The target was "Transposase and inactivated derivatives" from the Terrabacteria group.

Target sequence: MSVRKSYSPDFKTKIVLEILREEKTLAQLSSEYGVHTSQLKQWKKIALEGLPTLFTDEQRAIERMKKEYTKQSEELYAEIGRLTTQLAWLKKKCGLATEP

Starting minibinder: SEEERRERIIQAAQRIIAHRILDAILSDLEEIRRVLLRNPGSPDARELIAAVDEAKRRLRVAMRRADELYDIIIRMLRQ

Computed backbone of the complex, before any changes:
Amino acid sequence: MSVRKSYSPDFKTKIVLEILREEKTLAQLSSEYGVHTSQLKQWKKIALEGLPTLFTDEQRAIERMKKEYTKQSEELYAEIGRLTTQLAWLKKKCGLATEP
Amino acid sequence: SEEERRERIIQAAQRIIAHRILDAILSDLEEIRRVLLRNPGSPDARELIAAVDEAKRRLRVAMRRADELYDIIIRMLRQ
Repeated sequence: MSVRKSYSPDFKTKIVLEILREEKTLAQLSSEYGVHTSQLKQWKKIALEGLPTLFTDEQRAIERMKKEYTKQSEELYAEIGRLTTQLAWLKKKCGLATEP
Repeated sequence: SEEERRERIIQAAQRIIAHRILDAILSDLEEIRRVLLRNPGSPDARELIAAVDEAKRRLRVAMRRADELYDIIIRMLRQ
């Protein structure tokens, strides 16, 4: 008996993509992944109904801003790392040699 | 909506953490600069002061970039 009934979004997406390929029946996929066919049908329905919302202007603007945030955040923390290394070097050069 | 609120809080906290780290580095750089100025005849003092000043310049740019991350978060929340 499984004590966990939740499935990750990535897992559901993988299976929906297999459903859409139509290389296996829902029964075959149900047996392979241990997921009831009614859930597979529901996941397919949710995914297909949700696809058009990904193409709205609002959604595209949100995705662009998420990309910008991720890029700027990565660059910021990389620079913080470089500054931390530079500080350590300066402390070594100054704190050991110049302090009375 | 609750997921968006939680994400907002996490991203705002990340900005605050970046500023606290940068402020600590700035404080240390200023102390090093003061030590170097009290010992102007020490070897490499001029070169090391220049390195400190360059690090401070880069640090101020990083602080402005941390503020820009906050602006991106605000724009996302208004969508």

All structures and binding effects described here were computed, and none was measured.

The first mutant, p.Ile32Phe/p.Arg75Phe, was predicted to bind far more weakly than the starting design, which served as the reference. Binder Ile32, on helix 1, had nestled against target Leu90, Lys91 and Cys94, while binder Arg75, on helix 2, had formed a salt bridge with target Glu68. The mutant could not be placed reliably on the target. A phenyl ring may have crowded the first site, and could not pair with the charge at the second.

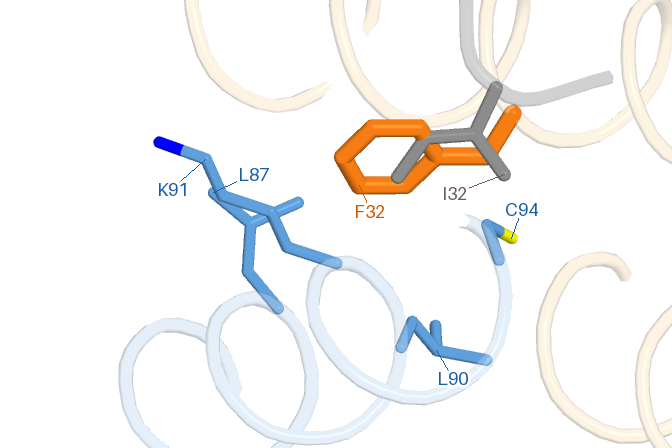
Binder p.Ile32Phe beside target Leu90, Lys91 and Cys94, with the old side chain gray, the new one orange and target residues blue. These views use one predicted model apiece and draw its polar contacts as dashes; the text counts only contacts that most of the models share.

For p.Gln11Leu/p.Ala18Gly/p.Leu36Glu, all on helix 1, the computed call was much weaker binding. Binder Gln11 had rested on target Tyr69, binder Ala18 had grazed target Leu76, Tyr77 and Ile80, and binder Leu36 had covered target Cys94. No trustworthy complex emerged, but glycine could have loosened the helix, and glutamate put a charge at a nonpolar contact.

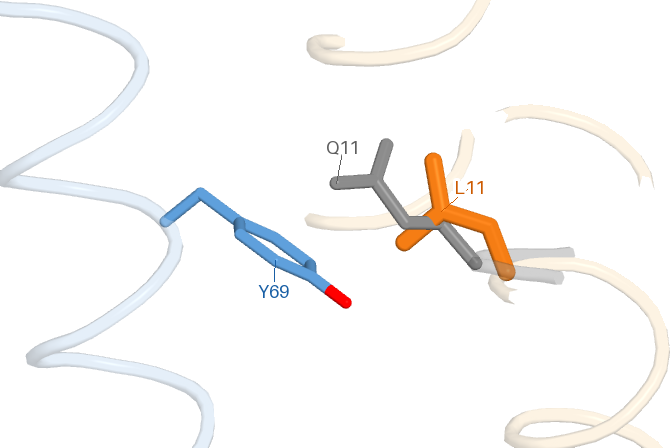
Binder p.Gln11Leu beside target Tyr69.

The predicted outcome of p.Gln11Leu/p.Arg58Trp was a large loss of binding. Binder Arg58, on helix 2, had paired with target Glu79 and leaned on target Leu83, close to the like charge of target Arg82. Tryptophan could not keep that salt bridge, and leucine removed the amide beside target Tyr69. With the docking uncertain, neither change could be singled out.

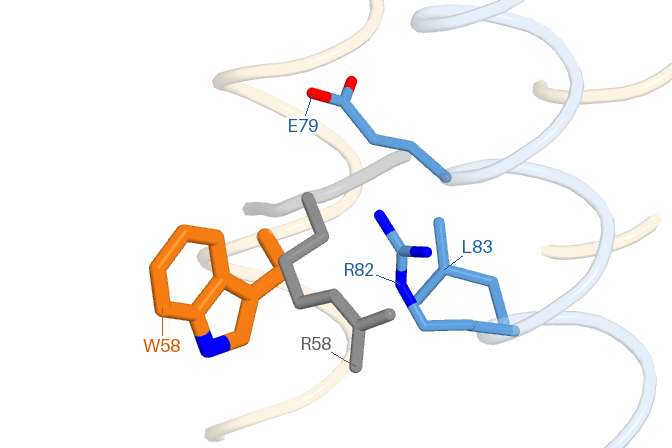
Binder p.Arg58Trp with target Glu79, Arg82 and Leu83.

In the model, p.Arg65Leu/p.Ile72Met/p.Gln79Ala appeared to leave binding about the same. On helix 2, binder Leu65 traded a salt bridge to target Glu75 for packing against target Gln72, Glu75 and Leu76. Binder Met72 stayed on target Tyr69 but exchanged target Glu68 for Met65. At the binder's tail, Ala79 gave up most of the contact with target Ile62 and Met65. The new packing may have offset these losses.

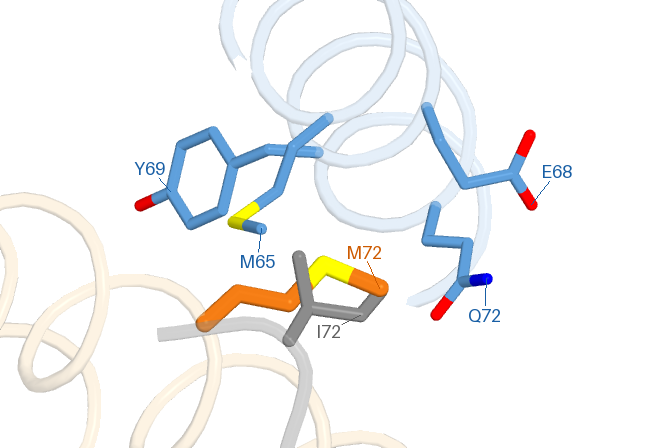
Binder p.Ile72Met with target Met65, Glu68 and Tyr69.

Against the reference, p.Ala55Trp/p.Arg65Lys was computed to be far weaker. Binder Ala55, on helix 2, had only brushed target Leu83 and Gln86, and the mutant found no convincing fit. Lysine kept the charge that had paired with target Glu75, so the bulky tryptophan seemed the likelier cause, although it was not tested alone.

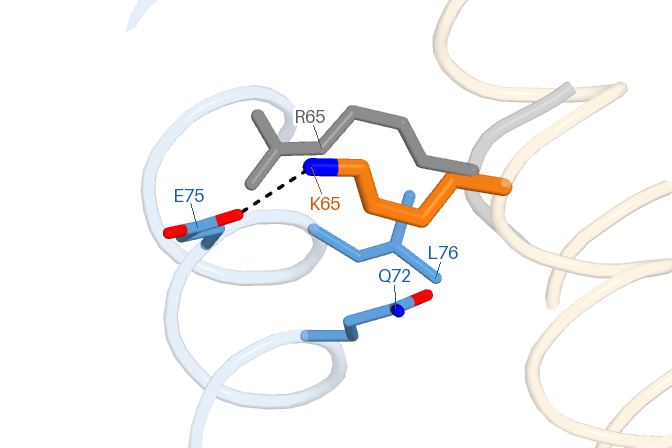
Binder p.Arg65Lys with target Gln72, Glu75 and Leu76.

The result of p.Leu22Phe/p.Val35Tyr/p.Gln79Asn was a loss of predicted binding. Binder Phe22 sat on target Ile80 as leucine had, and binder Tyr35 reached target Cys94 and Leu96, where valine had made no lasting contact. However, the shorter binder Asn79 largely let go of target Ile62 and Met65. Binder Gln11 also lost its packing on target Tyr69, and binder Gln14 its hydrogen bonds to target Tyr69 and Tyr77, which together may have outweighed the gain.

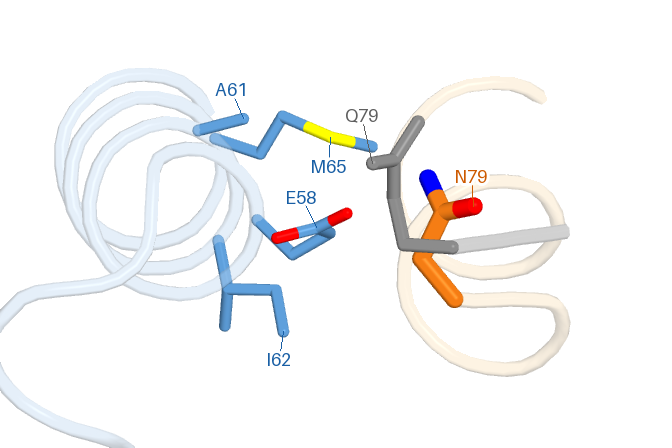
Binder p.Gln79Asn near target Ile62 and Met65.

The mutant p.Gln11Trp/p.Ile25Gln/p.Ala55Phe appeared to impair modelled binding severely. Binder Ile25, on helix 1, had made a hydrophobic contact with target Leu87, for which glutamine was probably a poor substitute. The other changes put large rings near target Tyr69 and Leu83, but there was no dependable structure in which to judge crowding.

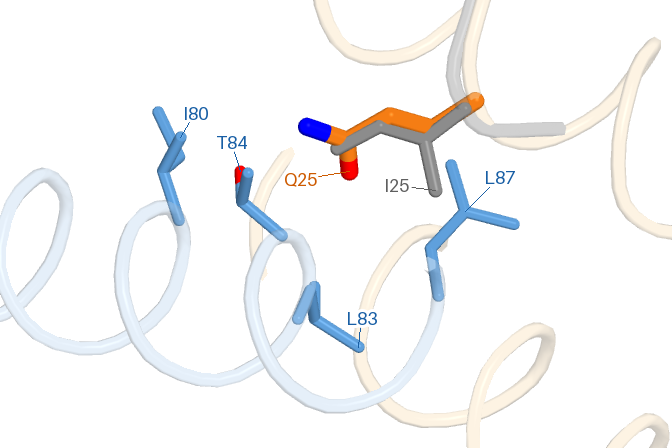
Binder p.Ile25Gln, overlaid on the earlier design's pose, near target Leu83 and Leu87.

For p.Gln11Met/p.Arg65Tyr, predicted binding was essentially unchanged. Binder Met11 still lay against target Tyr69 and added a backbone hydrogen bond to it. Binder Tyr65 packed against target Leu76 in place of the salt bridge to target Glu75, again suggesting that this charge pair was replaceable.

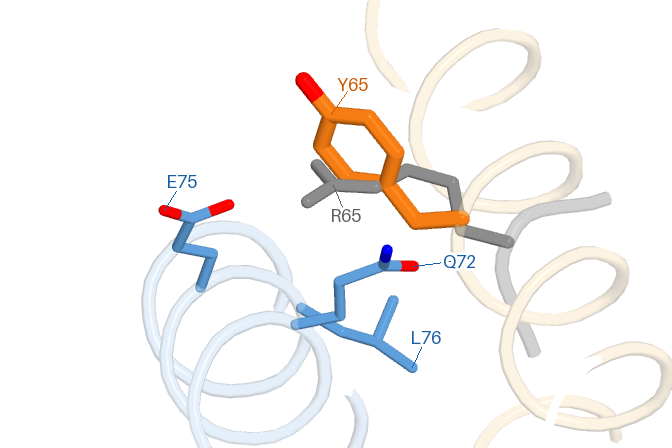
Binder p.Arg65Tyr with target Gln72, Glu75 and Leu76.

The computed outcome of p.Arg58Asp/p.Arg65Leu was a steep drop in binding. Binder Asp58 formed a salt bridge with target Arg82, relieving the like-charge encounter, but abandoned target Glu79 and Leu83. Binder Leu65 lay against target Glu75 and Leu76. Since that leucine had been tolerated in another combination, the loss of arginine's reach and charge at binder position 58 was the more plausible explanation.

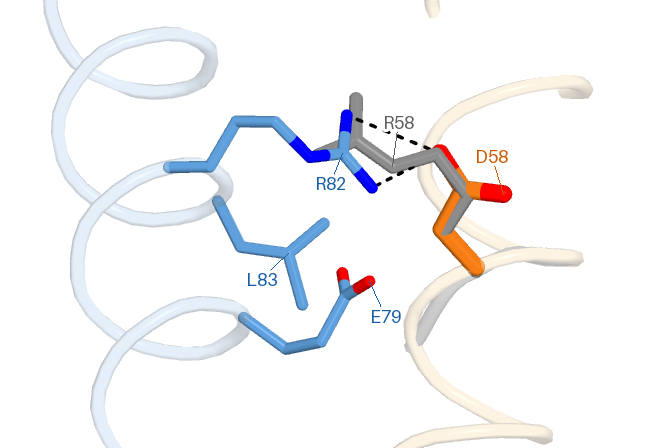
Binder p.Arg58Asp with target Glu79, Arg82 and Leu83.

The changes p.Ile25Ala/p.Leu48Glu/p.Val52Ala were predicted to weaken binding greatly. Binder Ile25 had covered target Leu87, while on helix 2 binder Leu48 had met target Trp89 and Lys93, and binder Val52 had met target Leu90. Two truncations and a new charge presumably stripped too much from this hydrophobic patch, and no binding mode was well defined.

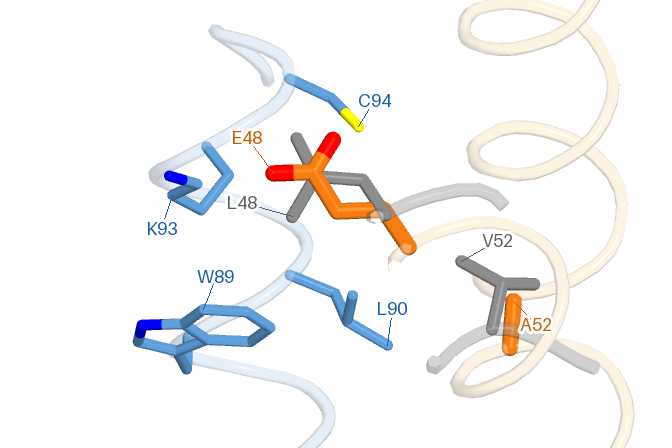
Binder p.Leu48Glu/p.Val52Ala with target Trp89, Leu90 and Lys93.

With p.Asp28Asn/p.Val35Ile/p.Leu48Val, the modelled call was weaker binding. Binder Asn28 made a hydrogen bond to target Lys91 where aspartate had made a salt bridge, and binder Val48 kept target Lys93 but fell short of target Trp89. Binder Gln14 also lost its hydrogen bonds to the target. New contacts from binder Ile35 to target Leu96 and from binder Asp44 to target Lys93 apparently did not compensate.

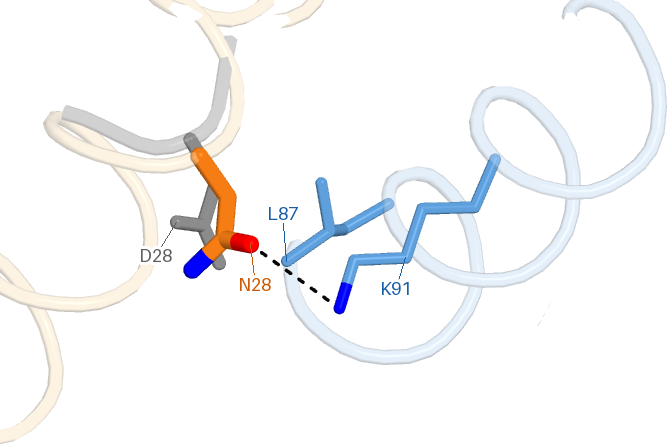
Binder p.Asp28Asn with target Leu87 and Lys91.

The predicted result of p.Gln14Met/p.Val52Phe/p.Ala62Tyr was a heavy loss of binding. Binder Gln14 had hydrogen-bonded to target Tyr69 and Tyr77, binder Val52 had touched target Leu90, and binder Ala62 had skimmed target Leu76 and Glu79. The mutant's placement was unresolved. Those hydrogen bonds had vanished without net cost in the fourth mutant, so the two new rings on helix 2 were the stronger suspects.

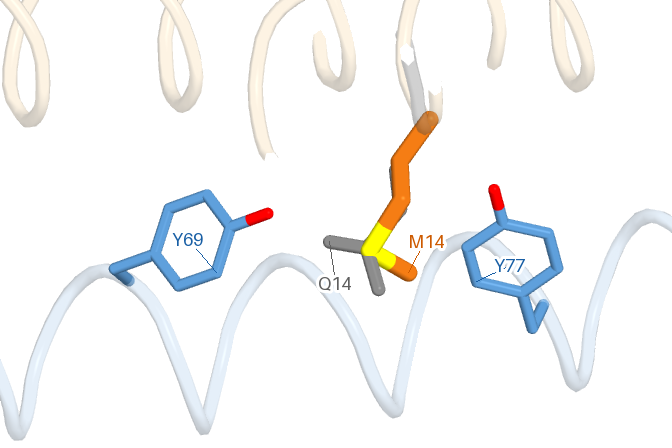
Binder p.Gln14Met, overlaid on the earlier design's pose, with target Tyr69 and Tyr77.

In the calculations, p.Ala18Gln/p.Ile72Val appeared to impair binding. Binder Gln18 turned a glancing contact into packing and a hydrogen bond with target Tyr77, although binder Gln14 lost its backbone bond to that residue. Binder Val72 withdrew from target Glu68 and Tyr69 and only grazed target Met65, suggesting that valine was too short there.

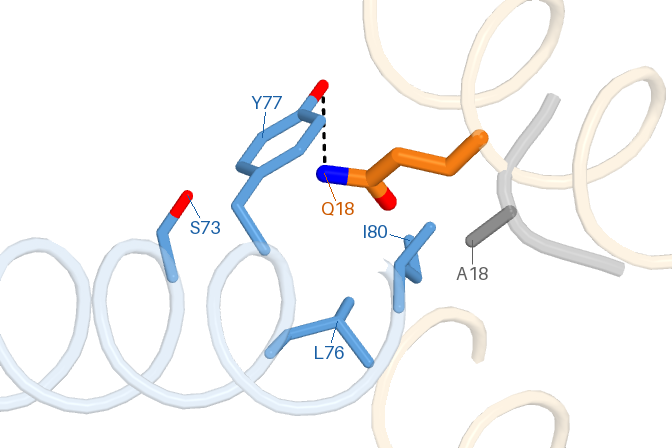
Binder p.Ala18Gln with target Leu76, Tyr77 and Ile80.

For p.Arg8Trp/p.Ile32Val, the computed call was improved binding, and this mutant became the reference. Binder Arg8, early in helix 1, had made no stable contact, whereas tryptophan lay against target Lys66 and Tyr69, an aliphatic stem and a ring that suit an indole. Binder Val32 kept target Lys91 and Cys94 but released target Leu90. Among other shifts, binder Glu4 paired with target Lys66, and binder Gln11 and Arg15 replaced Gln14 in hydrogen bonding to target Tyr69. The tryptophan plausibly drove the gain, but the changes were not separated.

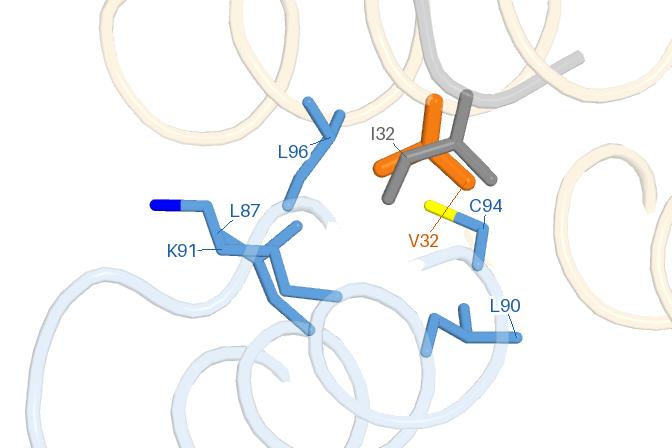
Binder p.Ile32Val with target Leu90, Lys91 and Cys94.

The outcome of p.Arg15Met/p.Val52Thr/p.Leu59Thr was a gain in predicted binding, and all three changes were carried into the reference. Binder Arg15, on helix 1, had hydrogen-bonded to target Tyr69 and Tyr77; methionine instead packed against target Tyr69 and Leu76, perhaps a better match for this largely nonpolar surface. Binder Thr52 eased away from target Leu90, and binder Thr59 met target Leu83 as lightly as leucine had. Their contacts did not explain a gain.

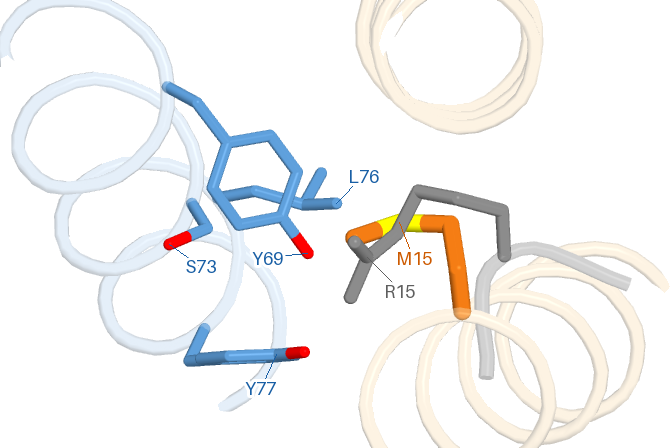
Binder p.Arg15Met with target Tyr69, Leu76 and Tyr77.

On this background, p.Ile21Thr/p.Ile72Met appeared to have no real effect on predicted binding and was not kept. Binder position 21 remained at the margin of target Ile80. Binder Met72 exchanged target Met65 for Glu68 while holding target Tyr69, the contact that valine had lost.

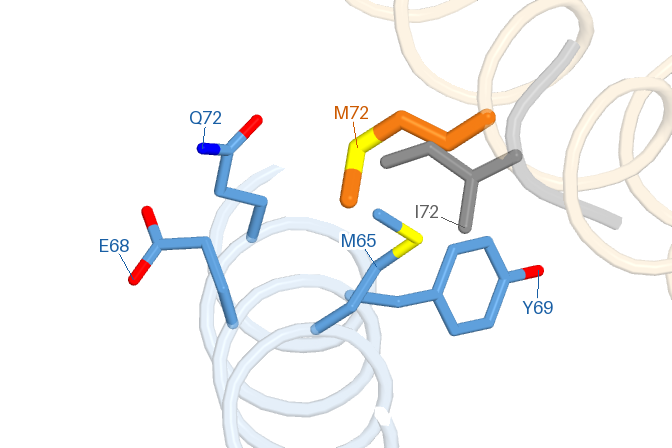
Binder p.Ile72Met with target Met65, Glu68 and Tyr69.

Relative to the reference, p.Asp28Leu/p.Ala66Trp/p.Leu69Tyr was modelled as binding much more weakly. Binder Leu28 kept target Leu87 but lost the salt bridge to target Lys91. On helix 2, binder Trp66 extended a slight contact into packing against target Leu76 and Tyr77, while binder Tyr69 hydrogen-bonded to target Glu68 and left target Tyr69 and Ser73. Binder Met15 came off target Leu76 and binder Ile72 off target Tyr69, as though the larger rings had disturbed their neighbours.

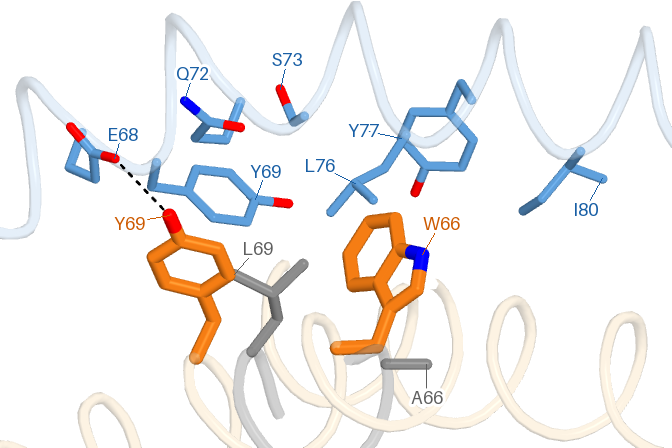
Binder p.Ala66Trp/p.Leu69Tyr with target Glu68, Tyr69, Gln72, Leu76 and Tyr77.

The best design overall was p.Arg8Trp/p.Arg15Met/p.Ile32Val/p.Val52Thr/p.Leu59Thr, predicted to bind far better than the start, with a confidently modelled interface.

Final sequence: SEEERREWIIQAAQMIIAHRILDAILSDLEEVRRVLLRNPGSPDARELIAATDEAKRRTRVAMRRADELYDIIIRMLRQ

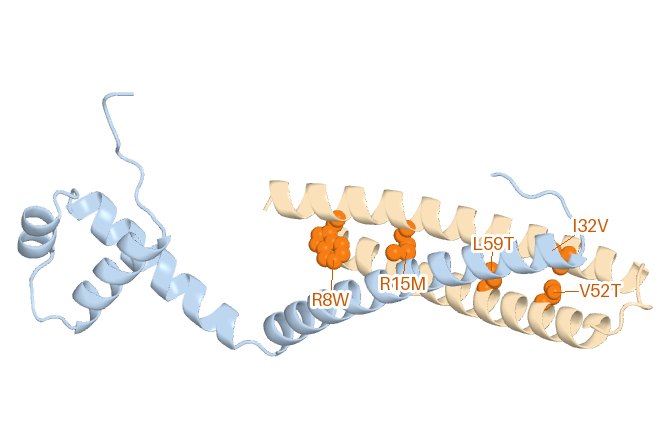
The whole final complex, with the target pale blue, the binder pale orange and side chains that differ from the start as orange spheres.

Taken together, the predictions favored a long, mostly hydrophobic face spread over both binder helices. Target Tyr69 was the hub, surrounded by an aromatic residue at binder position 8, glutamine or methionine at 11, methionine at 15, and sizeable aliphatic side chains at 69, 72 and 73. Binder Met76 extended this patch to target Ile62, Met65 and Lys66. Along the target stretch from Ile80 to Leu96, the preferred partners were aliphatic: binder Leu22, Ile25, Leu29, Val32, Val35, Leu36 and Leu48. The favored charge pairs joined binder Glu4, Asp28 and Arg58 to target Lys66, Lys91 and Glu79, respectively, whereas binder position 65 tolerated leucine or tyrosine.

Because every mutant combined changes, the cautions remained inferences. The predictions disfavored large rings at binder positions 32, 52, 55, 62, 66 and 69, shorter or polar side chains at 25, 36 and 48, valine at 72, and giving up the original charge at 28 or 58. They favored adding packing around target Tyr69 while keeping the aliphatic face and those salt bridges in place.